Interviewer: The target is an amino acid-binding protein from Desulfovibrionaceae: MFDRNVTKVVQDCILDSGIQAKVVAEKINKPYSTLMREINPFDASAKLGAETLLEIMKVTDDIRPLQFMAMEMGYDLDTGTA

The starting design is an antibody Fv: VH: QVQLVQSGAEVKKPGSSVKVSCKASGGNLDNLIISWVRQAPGQGLEWMGWIRPSTGNTNYAQKFQGRVIITADESSNTAYMELNSLKSEDTAVYYCAKMPTDLRLLPPGSTYLDPPIWGQGTMVTVSS VL: DIVLTQTPLSLPVSLGDQASISCRSSQSLLDYYGNSYIHWYLQKPGQSPKLLIYKTSNRASGVPDRFSGSGSGTDFTLKISRVEAEDLGVYFCSQNTGNRRWTFGAGTKLELK

The two are predicted to dock like this:
């Protein structure tokens, strides 16, 4: 089962985005295979860097990793979405 | 409060393109996300895509990928939706809608509402 | 993408009746705070949709308390305790998550018998 962690949330951002993962990799100037390893929550040897996390959020325009981090710190980051 | 005013009705032939405009007043586009949603007569709503004008980022529904181009011009405070290769089934009212982009750091269990603001709609009729 | 399935598609009523509309999501709509991001709109002929209920159960400003929403995860319900003439129209459930890929149920037409 997935660990409850920010890497899984970032993987979901890319998989849910409607943007091909290869295109996301191009936009953030990272090799596709490297990106896929880094966002794999089961790959203990590949680490997702903070800057890569930020770039993925910018490209996908998806703030779920930020909301996850806020919740882990005891805050509620609300979008006002309806 | 932001208001969205759309361009007027259009009649188009199959195979052509249409470009609908959505002008914001009472606020700037630069901190908004503008979605485009259409509704065929007597049918439900279909989301087409969105744009964040400040970055130029777009996201398209799979059904419209390759046929729709959403753009924005911050200097005229106007968003645009272009739909190419029109067919009769593209006959619909096309709406733009302002989506929430504000984030608020609230106490746990609190919530905030920023509802969509809809344009008046633009009827596009595709007929031979 | 998330599919929302509404039932029924048509709901004939008499004024004063209770009405109940169901919306089922193809994926869980729970966020990390335990909120479910299902929203309900009413659309009258010739108008854009108007928000009634947001995040499952919260009434938008000016919405009468005869409207209520409930559910969690994948199964959601909108109820109207006593239908009034102004309540007639088409009701849509809607979801819009953190990536803003917006989807809608097919709609339920609330109409007089």
């Amino acid at each position: 089962m997935f660990d409850r962690n920010v890497t899984k949330v970032v993987q979901d951002c890319i998989l849910d985005s409607g943007i091909q993962a290869k295109v996301v990799a191009e936009k953030i100037n990272k090799p596709y295979s490297t990106l896929m390893r880094e966002i794999n929550p089961f790959d203990a040897s590949a680490k997702l860097g903070a800057e890569t996390l930020l770039e993925i959020m910018k490209v996908t325009d998806d703030i779920r990793p930020l909301q996850f981090m806020a919740m882990e710190m005891g805050y509620d980051l609300d979008t006002g979405t309806a | 409060q932001v208001q969205l005013v759309q361009s007027g009705a259009e009649v188009k032939k199959p195979g052509s393109s249409v470009k609908v405009s959505c002008k914001a007043s009472g606020g700037n586009l630069d901190n908004l996300i503008i979605s485009w949603v259409r509704q065929a007569p007597g049918q439900g709503l279909e989301w087409m895509g969105w744009i964040r004008p400040s970055t130029g980022n777009t996201n398209y529904a799979q059904k419209f990928q390759g046929r729709v181009i959403i753009t924005a011009d911050e200097s005229s405070n106007t968003a645009y939706m272009e739909l190419n290769s029109l067919k009769s089934e593209d006959t619909a009212v096309y709406y733009c809608a302002k989506m929430p982009t504000d984030l608020r750091l609230l106490p746990p269990g609190s919530t905030y509402l920023d509802p969509p603001i809809w344009g008046q709609g633009t009827m596009v009729t595709v007929s031979s | 993408d998330i599919v929302l399935t509404q039932t029924p598609l048509s709901l004939p009523v008499s004024l004063g009746d209770q009405a109940s509309i169901s919306c089922r999501s193809s994926q869980s709509l729970l966020d990390y705070y335990g909120n479910s991001y299902i929203h309900w709109y009413l659309q009258k002929p010739g108008q854009s949709p108007k928000l009634l209920i947001y995040k499952t159960s919260n009434r938008a400003s000016g919405v009468p308390d005869r409207f209520s929403g409930s559910g969690s995860g994948t199964d959601f319900t909108l109820k109207i305790s006593r239908v009034e003439a102004e309540d007639l129209g088409v009701y849509f459930c809607s979801q819009n998550t953190g990536n803003r890929r917006w989807t809608f149920g097919a709609g339920t037409k609330l109409e007089l018998k």

How does it sit?

Designer: Every structure and outcome here is a prediction, with no measurement behind it. Numbering runs sequentially along each chain. Heavy CDR-H3 lies along the target's C-terminal stretch, making backbone hydrogen bonds with target D76, D78 and G80. Light Y32 and Y33 cover the helix around target M71, while heavy R52 and light R100 form salt bridges with target D61.

Interviewer: What's the binding verdict on heavy Y112F with light Y54D and K55Y?

Designer: Heavy Y112 rests on target G80 and bonds to D78 through its own backbone. Light Y54 grazes target A82, and light K55 pairs with target D78. The prediction is unfavorable: weaker binding, with no reliable pose. Removing a positive charge and adding a negative one near an acidic strand may be responsible, but the mutations aren't separated.

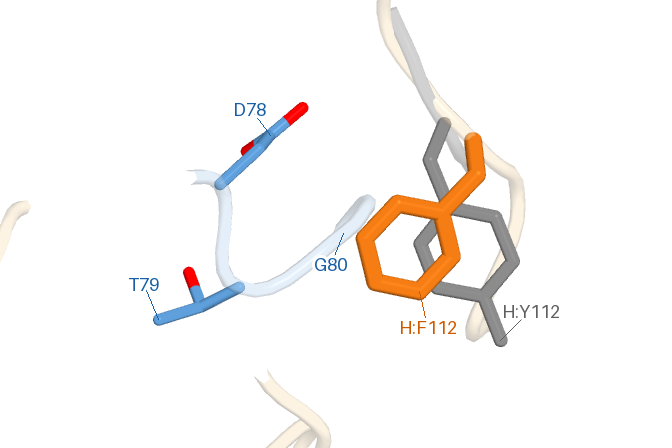
Heavy Y112F beside target D78, T79 and G80, with the old side chain gray, the new one orange and target residues blue. Only one of the repeated predictions is pictured each time, with dashes for its possible hydrogen bonds; a bond that most other predictions lack is treated as absent in the text.

Interviewer: Heavy P100, in CDR-H3, sits against target G80 and T81. Summarise the consequence of P100S.

Designer: Enhanced predicted binding, so this mutant becomes the current lead. Serine still meets target T81, while heavy Y112 and light K55 gain hydrogen bonds to the backbone of target G80 and T79, respectively. Losing proline's rigid ring may let the loop settle.

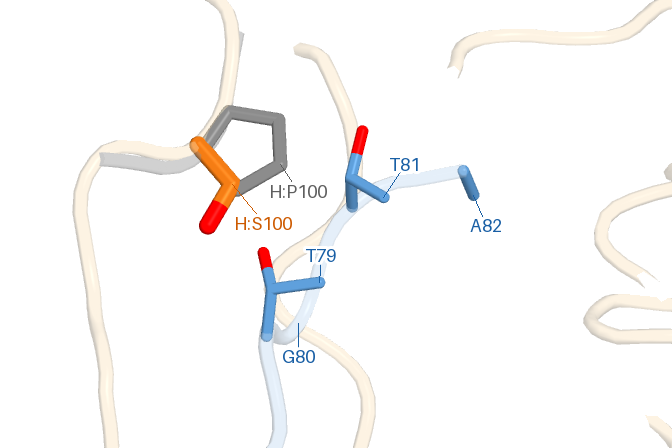
Heavy P100S with target T79, G80, T81 and A82.

Interviewer: What is the expected affinity change for heavy P107L and L113K with light G98T?

Designer: All start with glancing contacts: heavy P107 with target D76, heavy L113 with target G80 and A82, and light G98 with target D61 through R64. A large decrease is expected, and the placement becomes uncertain. Proline and glycine often shape loops, so the cost may be conformational.

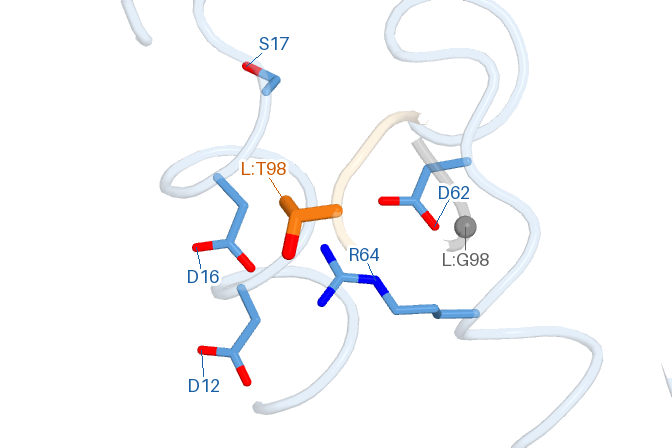
Light G98T, laid onto the earlier pose, with target D12, D16, S17, D62 and R64.

Interviewer: Do heavy L106V and L113D with light T97S help or hurt?

Designer: Heavy L106 bonds to target D76, backbone to backbone, and leans on D78. Heavy L113 skims the target's tail, and light T97 has no stable contact. They hurt predicted binding. Valine keeps the bond but leans on target D76, aspartate only brushes target G80, and serine stays unengaged. Despite gains elsewhere, heavy L103 loses target I63 and heavy T111 its bond to target D78. Perhaps added negative charge unsettles the loop.

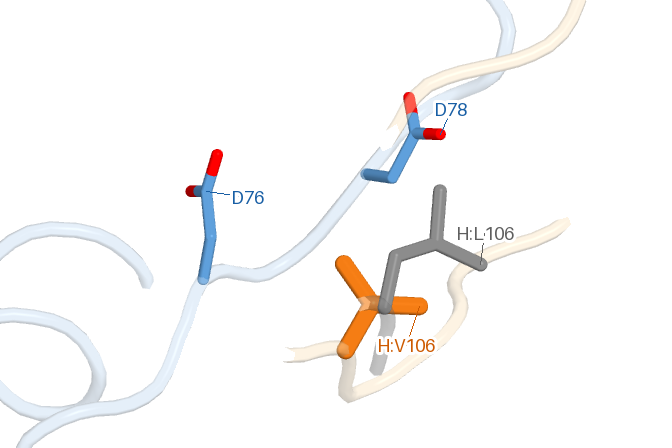
Heavy L106V with target D76 and D78.

Interviewer: What happens if we go with heavy S100P, D102S and L113P?

Designer: Heavy S100 contacts target T81, heavy D102 lightly meets target D78 through G80, and heavy L113 borders the tail. Predicted binding gets much weaker, without a dependable pose. This undoes the helpful serine and adds another proline, which could restrict the backbone further.

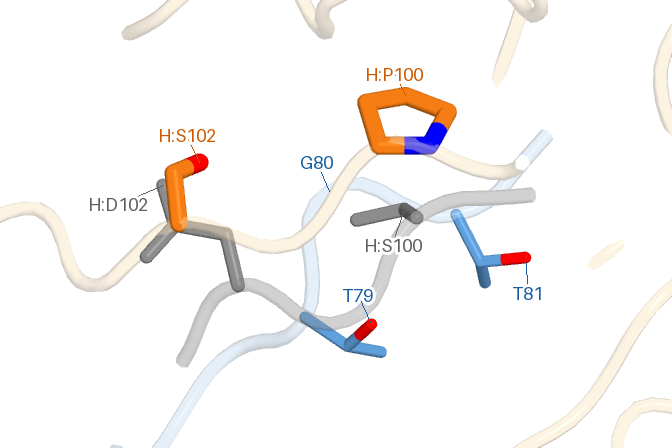
Heavy S100P and D102S, laid onto the earlier pose, with target T79, G80 and T81.

Interviewer: What's the verdict on heavy L105F and Y112F?

Designer: Heavy L105 lies against target Y75 and L77. Heavy Y112 covers target D78 through G80 and bonds to G80's backbone. Favorable: stronger predicted binding, and both enter the current lead. The phenylalanines keep the same neighbors. Tyrosine's bond disappears, but heavy D102 gains a backbone bond with target G80. A larger ring at heavy 105 plausibly suits that hydrophobic patch, though neither mutation is isolated. Y112F's presence here suggests the light mutations caused the first mutant's trouble.

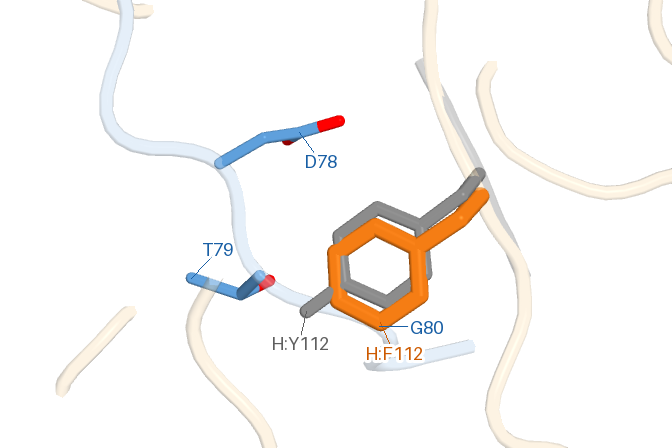
Heavy Y112F with target D78, T79 and G80.

Interviewer: Summarise the effect of heavy L103G and D114S with light R101V.

Designer: Heavy L103 nestles against target I63 and T79, and heavy D114 bonds to target G80 through the backbone. Light R101 touches target S17 and G18, bonding to S17's backbone. Predicted binding is sharply reduced, with no trustworthy pose. Glycine removes a hydrophobic side chain and valine cannot replace arginine's hydrogen bonding, so several losses may add up.

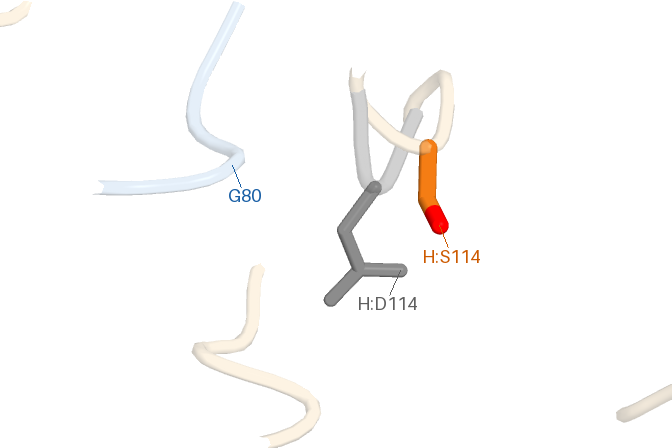
Heavy D114S, laid onto the earlier pose, with target G80.

Interviewer: What affinity change is expected from heavy R104N and light Y33T?

Designer: Heavy R104 pairs its backbone with target D78. Light Y33 contacts target M71, Y75 and D76, and bonds to the backbone of Q67, M71, Y75 and L77. A large predicted decrease, and the pose is unresolved. Threonine probably cannot span the site tyrosine fills, though losing arginine's charge could also matter.

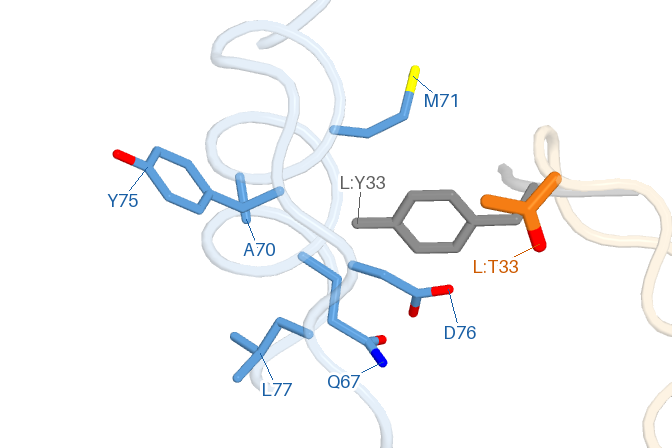
Light Y33T, laid onto the earlier pose, with target Q67, A70, M71, Y75, D76 and L77.

Interviewer: Do heavy N59G, R104Y and F112I help or hurt?

Designer: Heavy N59 bonds to the backbone of target S17, heavy R104 to that of target D78, and heavy F112 covers target D78 through G80. They hurt badly in the prediction. Glycine loses contact and isoleucine hardly reaches the strand, although tyrosine keeps the backbone bond and adds target T79. Heavy D102 and light Y33 also lose hydrogen bonds. The combined losses seem to outweigh the scattered gains.

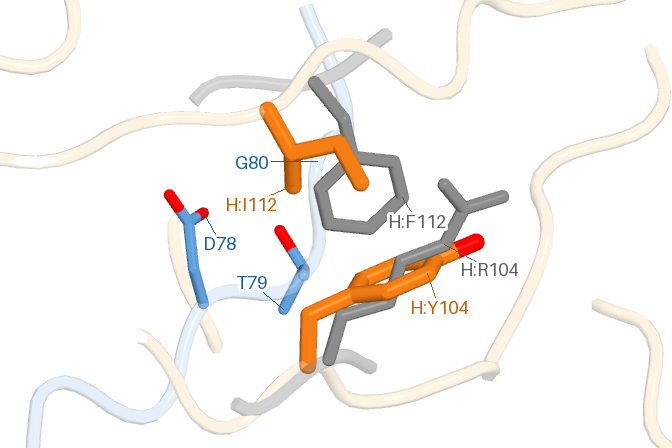
Heavy R104Y and F112I with target D78, T79 and G80.

Interviewer: Heavy D102 has that backbone bond with target G80. What happens with D102E?

Designer: Nothing really; predicted binding is roughly unchanged, and the current lead stands. Glutamate keeps both charge and bond. Light Y33 and Y37 gain contacts while light R101 lets go of target S17. Side-chain length probably matters little when the backbone makes the contact.

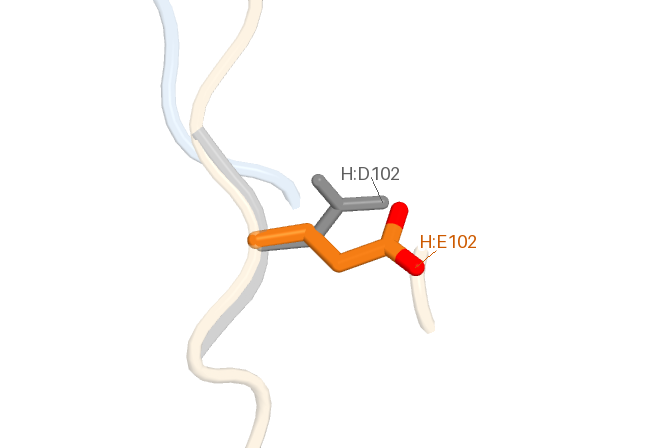
Heavy D102E, with no target residue close enough to be drawn.

Interviewer: What's the verdict on heavy R52K, L103M and L106K?

Designer: Heavy R52 pairs with target D61, heavy L103 contacts target I63 and T79, and heavy L106 lies along target D76 and D78. Unfavorable: much weaker predicted binding. Yet heavy K52 keeps its salt bridge, methionine trades target T79 for L77, and heavy K106 adds salt bridges with target D76 and D78. The contacts don't explain the drop.

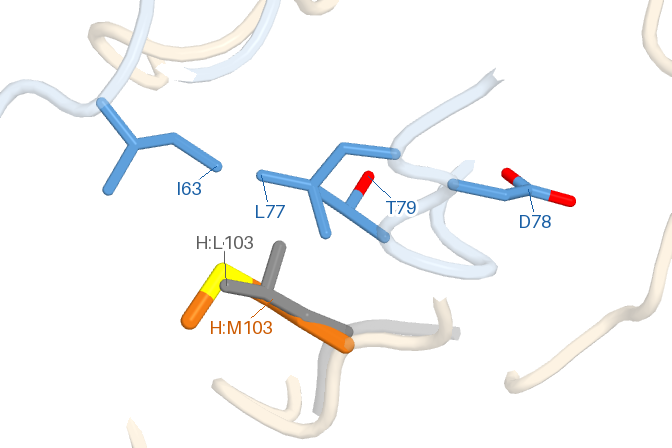
Heavy L103M with target I63, L77, D78 and T79.

Interviewer: Summarise the consequence of heavy S100T and F105N with light Y33I.

Designer: Heavy S100 now sits against target G80, heavy F105 against target Y75 and L77, and light Y33 between the target's helix and strand. Greatly reduced predicted binding, with no settled pose. Asparagine is a poor match for a hydrophobic patch, and isoleucine lacks tyrosine's reach and hydroxyl. Either could contribute, as could threonine's extra bulk.

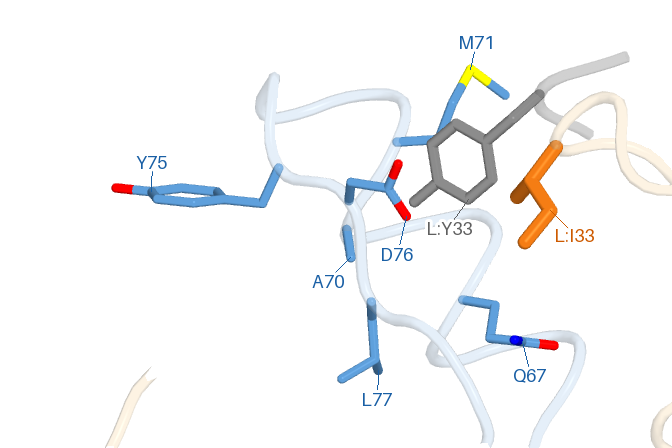
Light Y33I, laid onto the earlier pose, with target Q67, A70, M71, Y75, D76 and L77.

Interviewer: What is the expected change for heavy L113S and light R100D?

Designer: Heavy L113 just grazes target G80 and A82. Light R100 holds target D61 by a salt bridge and a bond to its backbone. A large decrease in predicted affinity, leaving the pose in doubt. Aspartate likely repels target D61. However, every mutant altering heavy L113 has fared worse, so that leucine may support the loop.

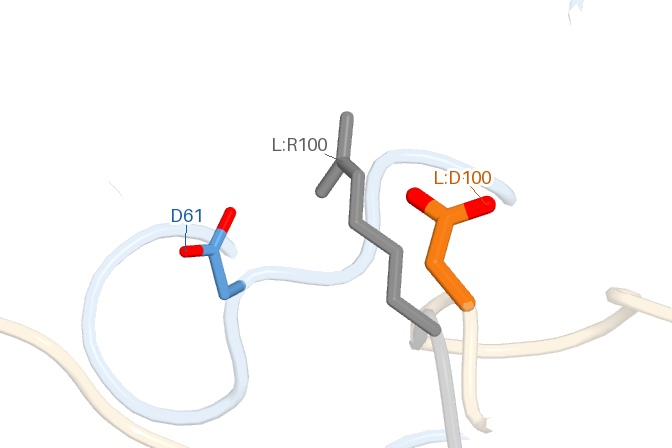
Light R100D with target D61.

Interviewer: Light N96, in CDR-L3, brushes target T81 and A82. Does N96F help or hurt?

Designer: It hurts predicted binding greatly, and no credible pose emerges. This mutation stands alone, so the position matters despite its faint contacts. A bulky ring probably crowds the space where the target's chain ends.

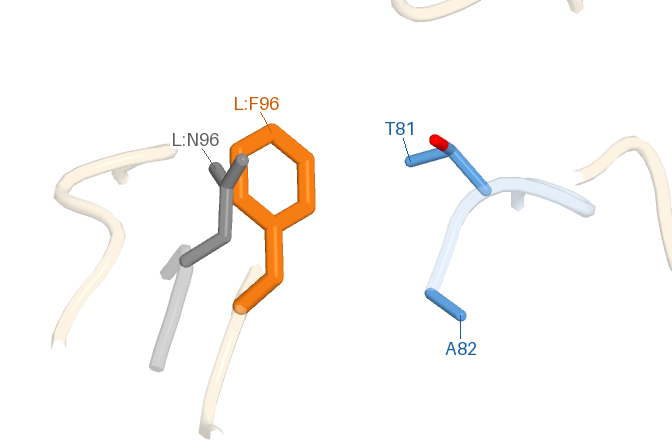
Light N96F with target T81 and A82.

Interviewer: Heavy P108 only skims target D76. What happens with P108Y?

Designer: Predicted binding stays about level, so it isn't carried forward. Tyrosine rests on target D76 and bonds to G74's backbone, while light R101 loses its packing against target S17. The additions may simply be offset.

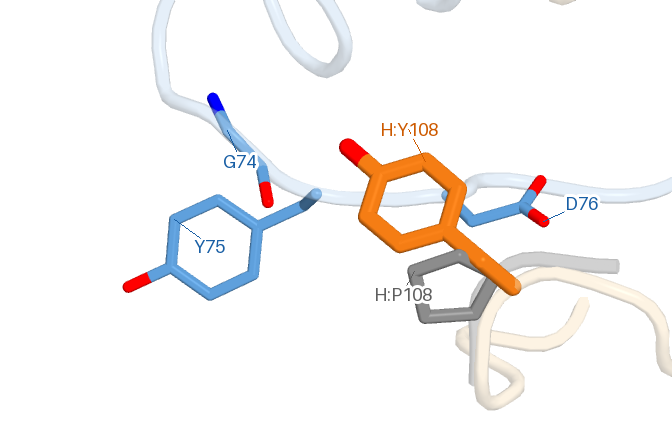
Heavy P108Y with target G74, Y75 and D76.

Interviewer: Heavy S100 is against target G80. What's the verdict on S100Q?

Designer: Unfavorable: far weaker predicted binding. Glutamine only grazes target T81, and heavy D102 loses its bond with target G80, although light Y32 gains one to target D12. With serine also beating proline, this position seems to need something small that leaves the backbone free.

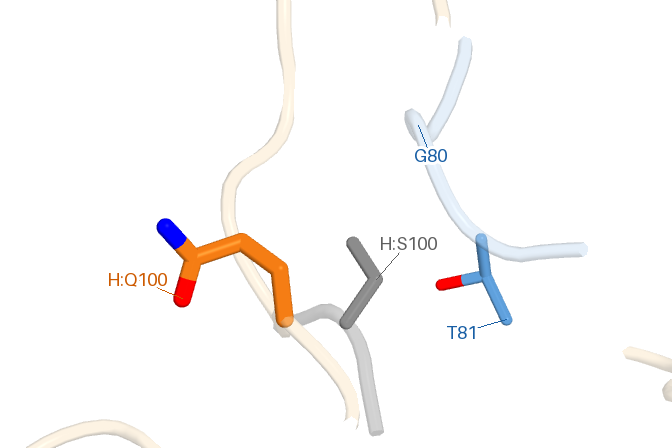
Heavy S100Q with target G80 and T81.

Interviewer: Summarise the effect of heavy L106V and S110T with light G98Y.

Designer: Heavy L106 bonds to target D76 and leans on D78, which heavy S110 brushes. Light G98 makes faint contact with target D61 through R64. Enhanced predicted binding, making this the current lead. Valine and threonine preserve the old contacts, while tyrosine settles against target D62 and R64. Light Y33 packs more widely, though it and light Y37 lose some hydrogen bonds. The new ring may fill unused space, but isn't tested alone. Both it and valine caution against blaming one position for the earlier mixed mutants.

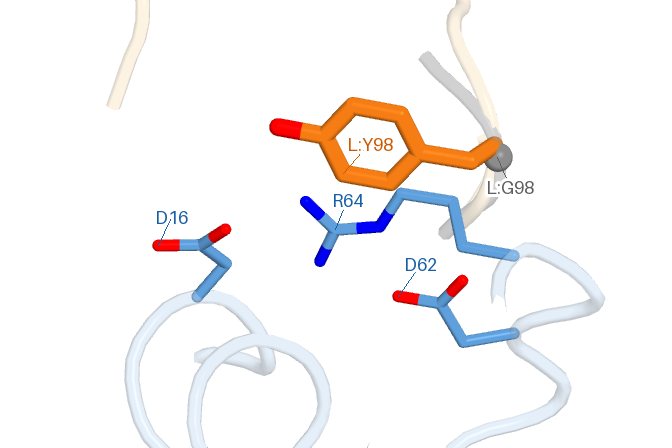
Light G98Y with target D16, D62 and R64.

Interviewer: Which design is best overall?

Designer: That last mutant, with a confident modelled interface and far stronger predicted binding than the start. It carries heavy P100S, L105F, L106V, S110T and Y112F, plus light G98Y: VH: QVQLVQSGAEVKKPGSSVKVSCKASGGNLDNLIISWVRQAPGQGLEWMGWIRPSTGNTNYAQKFQGRVIITADESSNTAYMELNSLKSEDTAVYYCAKMSTDLRFVPPGTTFLDPPIWGQGTMVTVSS VL: DIVLTQTPLSLPVSLGDQASISCRSSQSLLDYYGNSYIHWYLQKPGQSPKLLIYKTSNRASGVPDRFSGSGSGTDFTLKISRVEAEDLGVYFCSQNTYNRRWTFGAGTKLELK

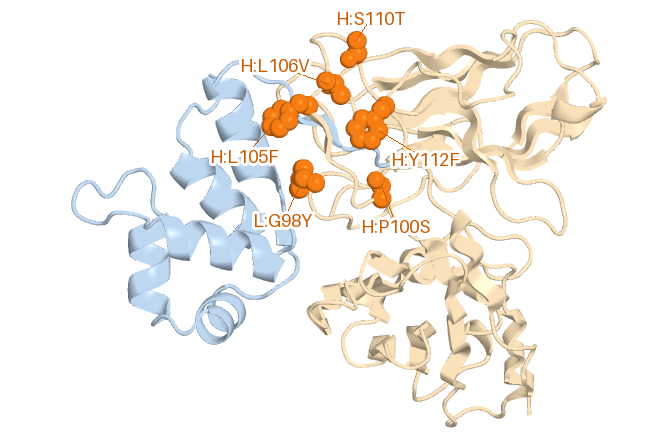
The final complex, target pale blue and binder pale orange, with side chains that differ from the start as orange spheres.

Interviewer: What does this target want from a binder?

Designer: The predictions favor a CDR-H3 whose backbone pairs with target D76, D78 and G80, with a small serine at heavy 100. They favor hydrophobic side chains at heavy 103, 105 and 106, and a ring at heavy 112, over target I63 and the stretch from Y75 to G80. Light Y33 links helix and strand, and tyrosine at light 98 appears to suit target D62 and R64. Positive partners remain at heavy 52 and light 100 for target D61, and at light 55 for target D78.

The clearest things to avoid are glutamine at heavy 100 and phenylalanine at light 96, both near the target's tail. Mixed mutants also argue against removing those aromatic rings, replacing heavy L113 or putting acids beside the target's aspartates. Extra salt bridges or hydrogen bonds alone don't ensure better predicted binding.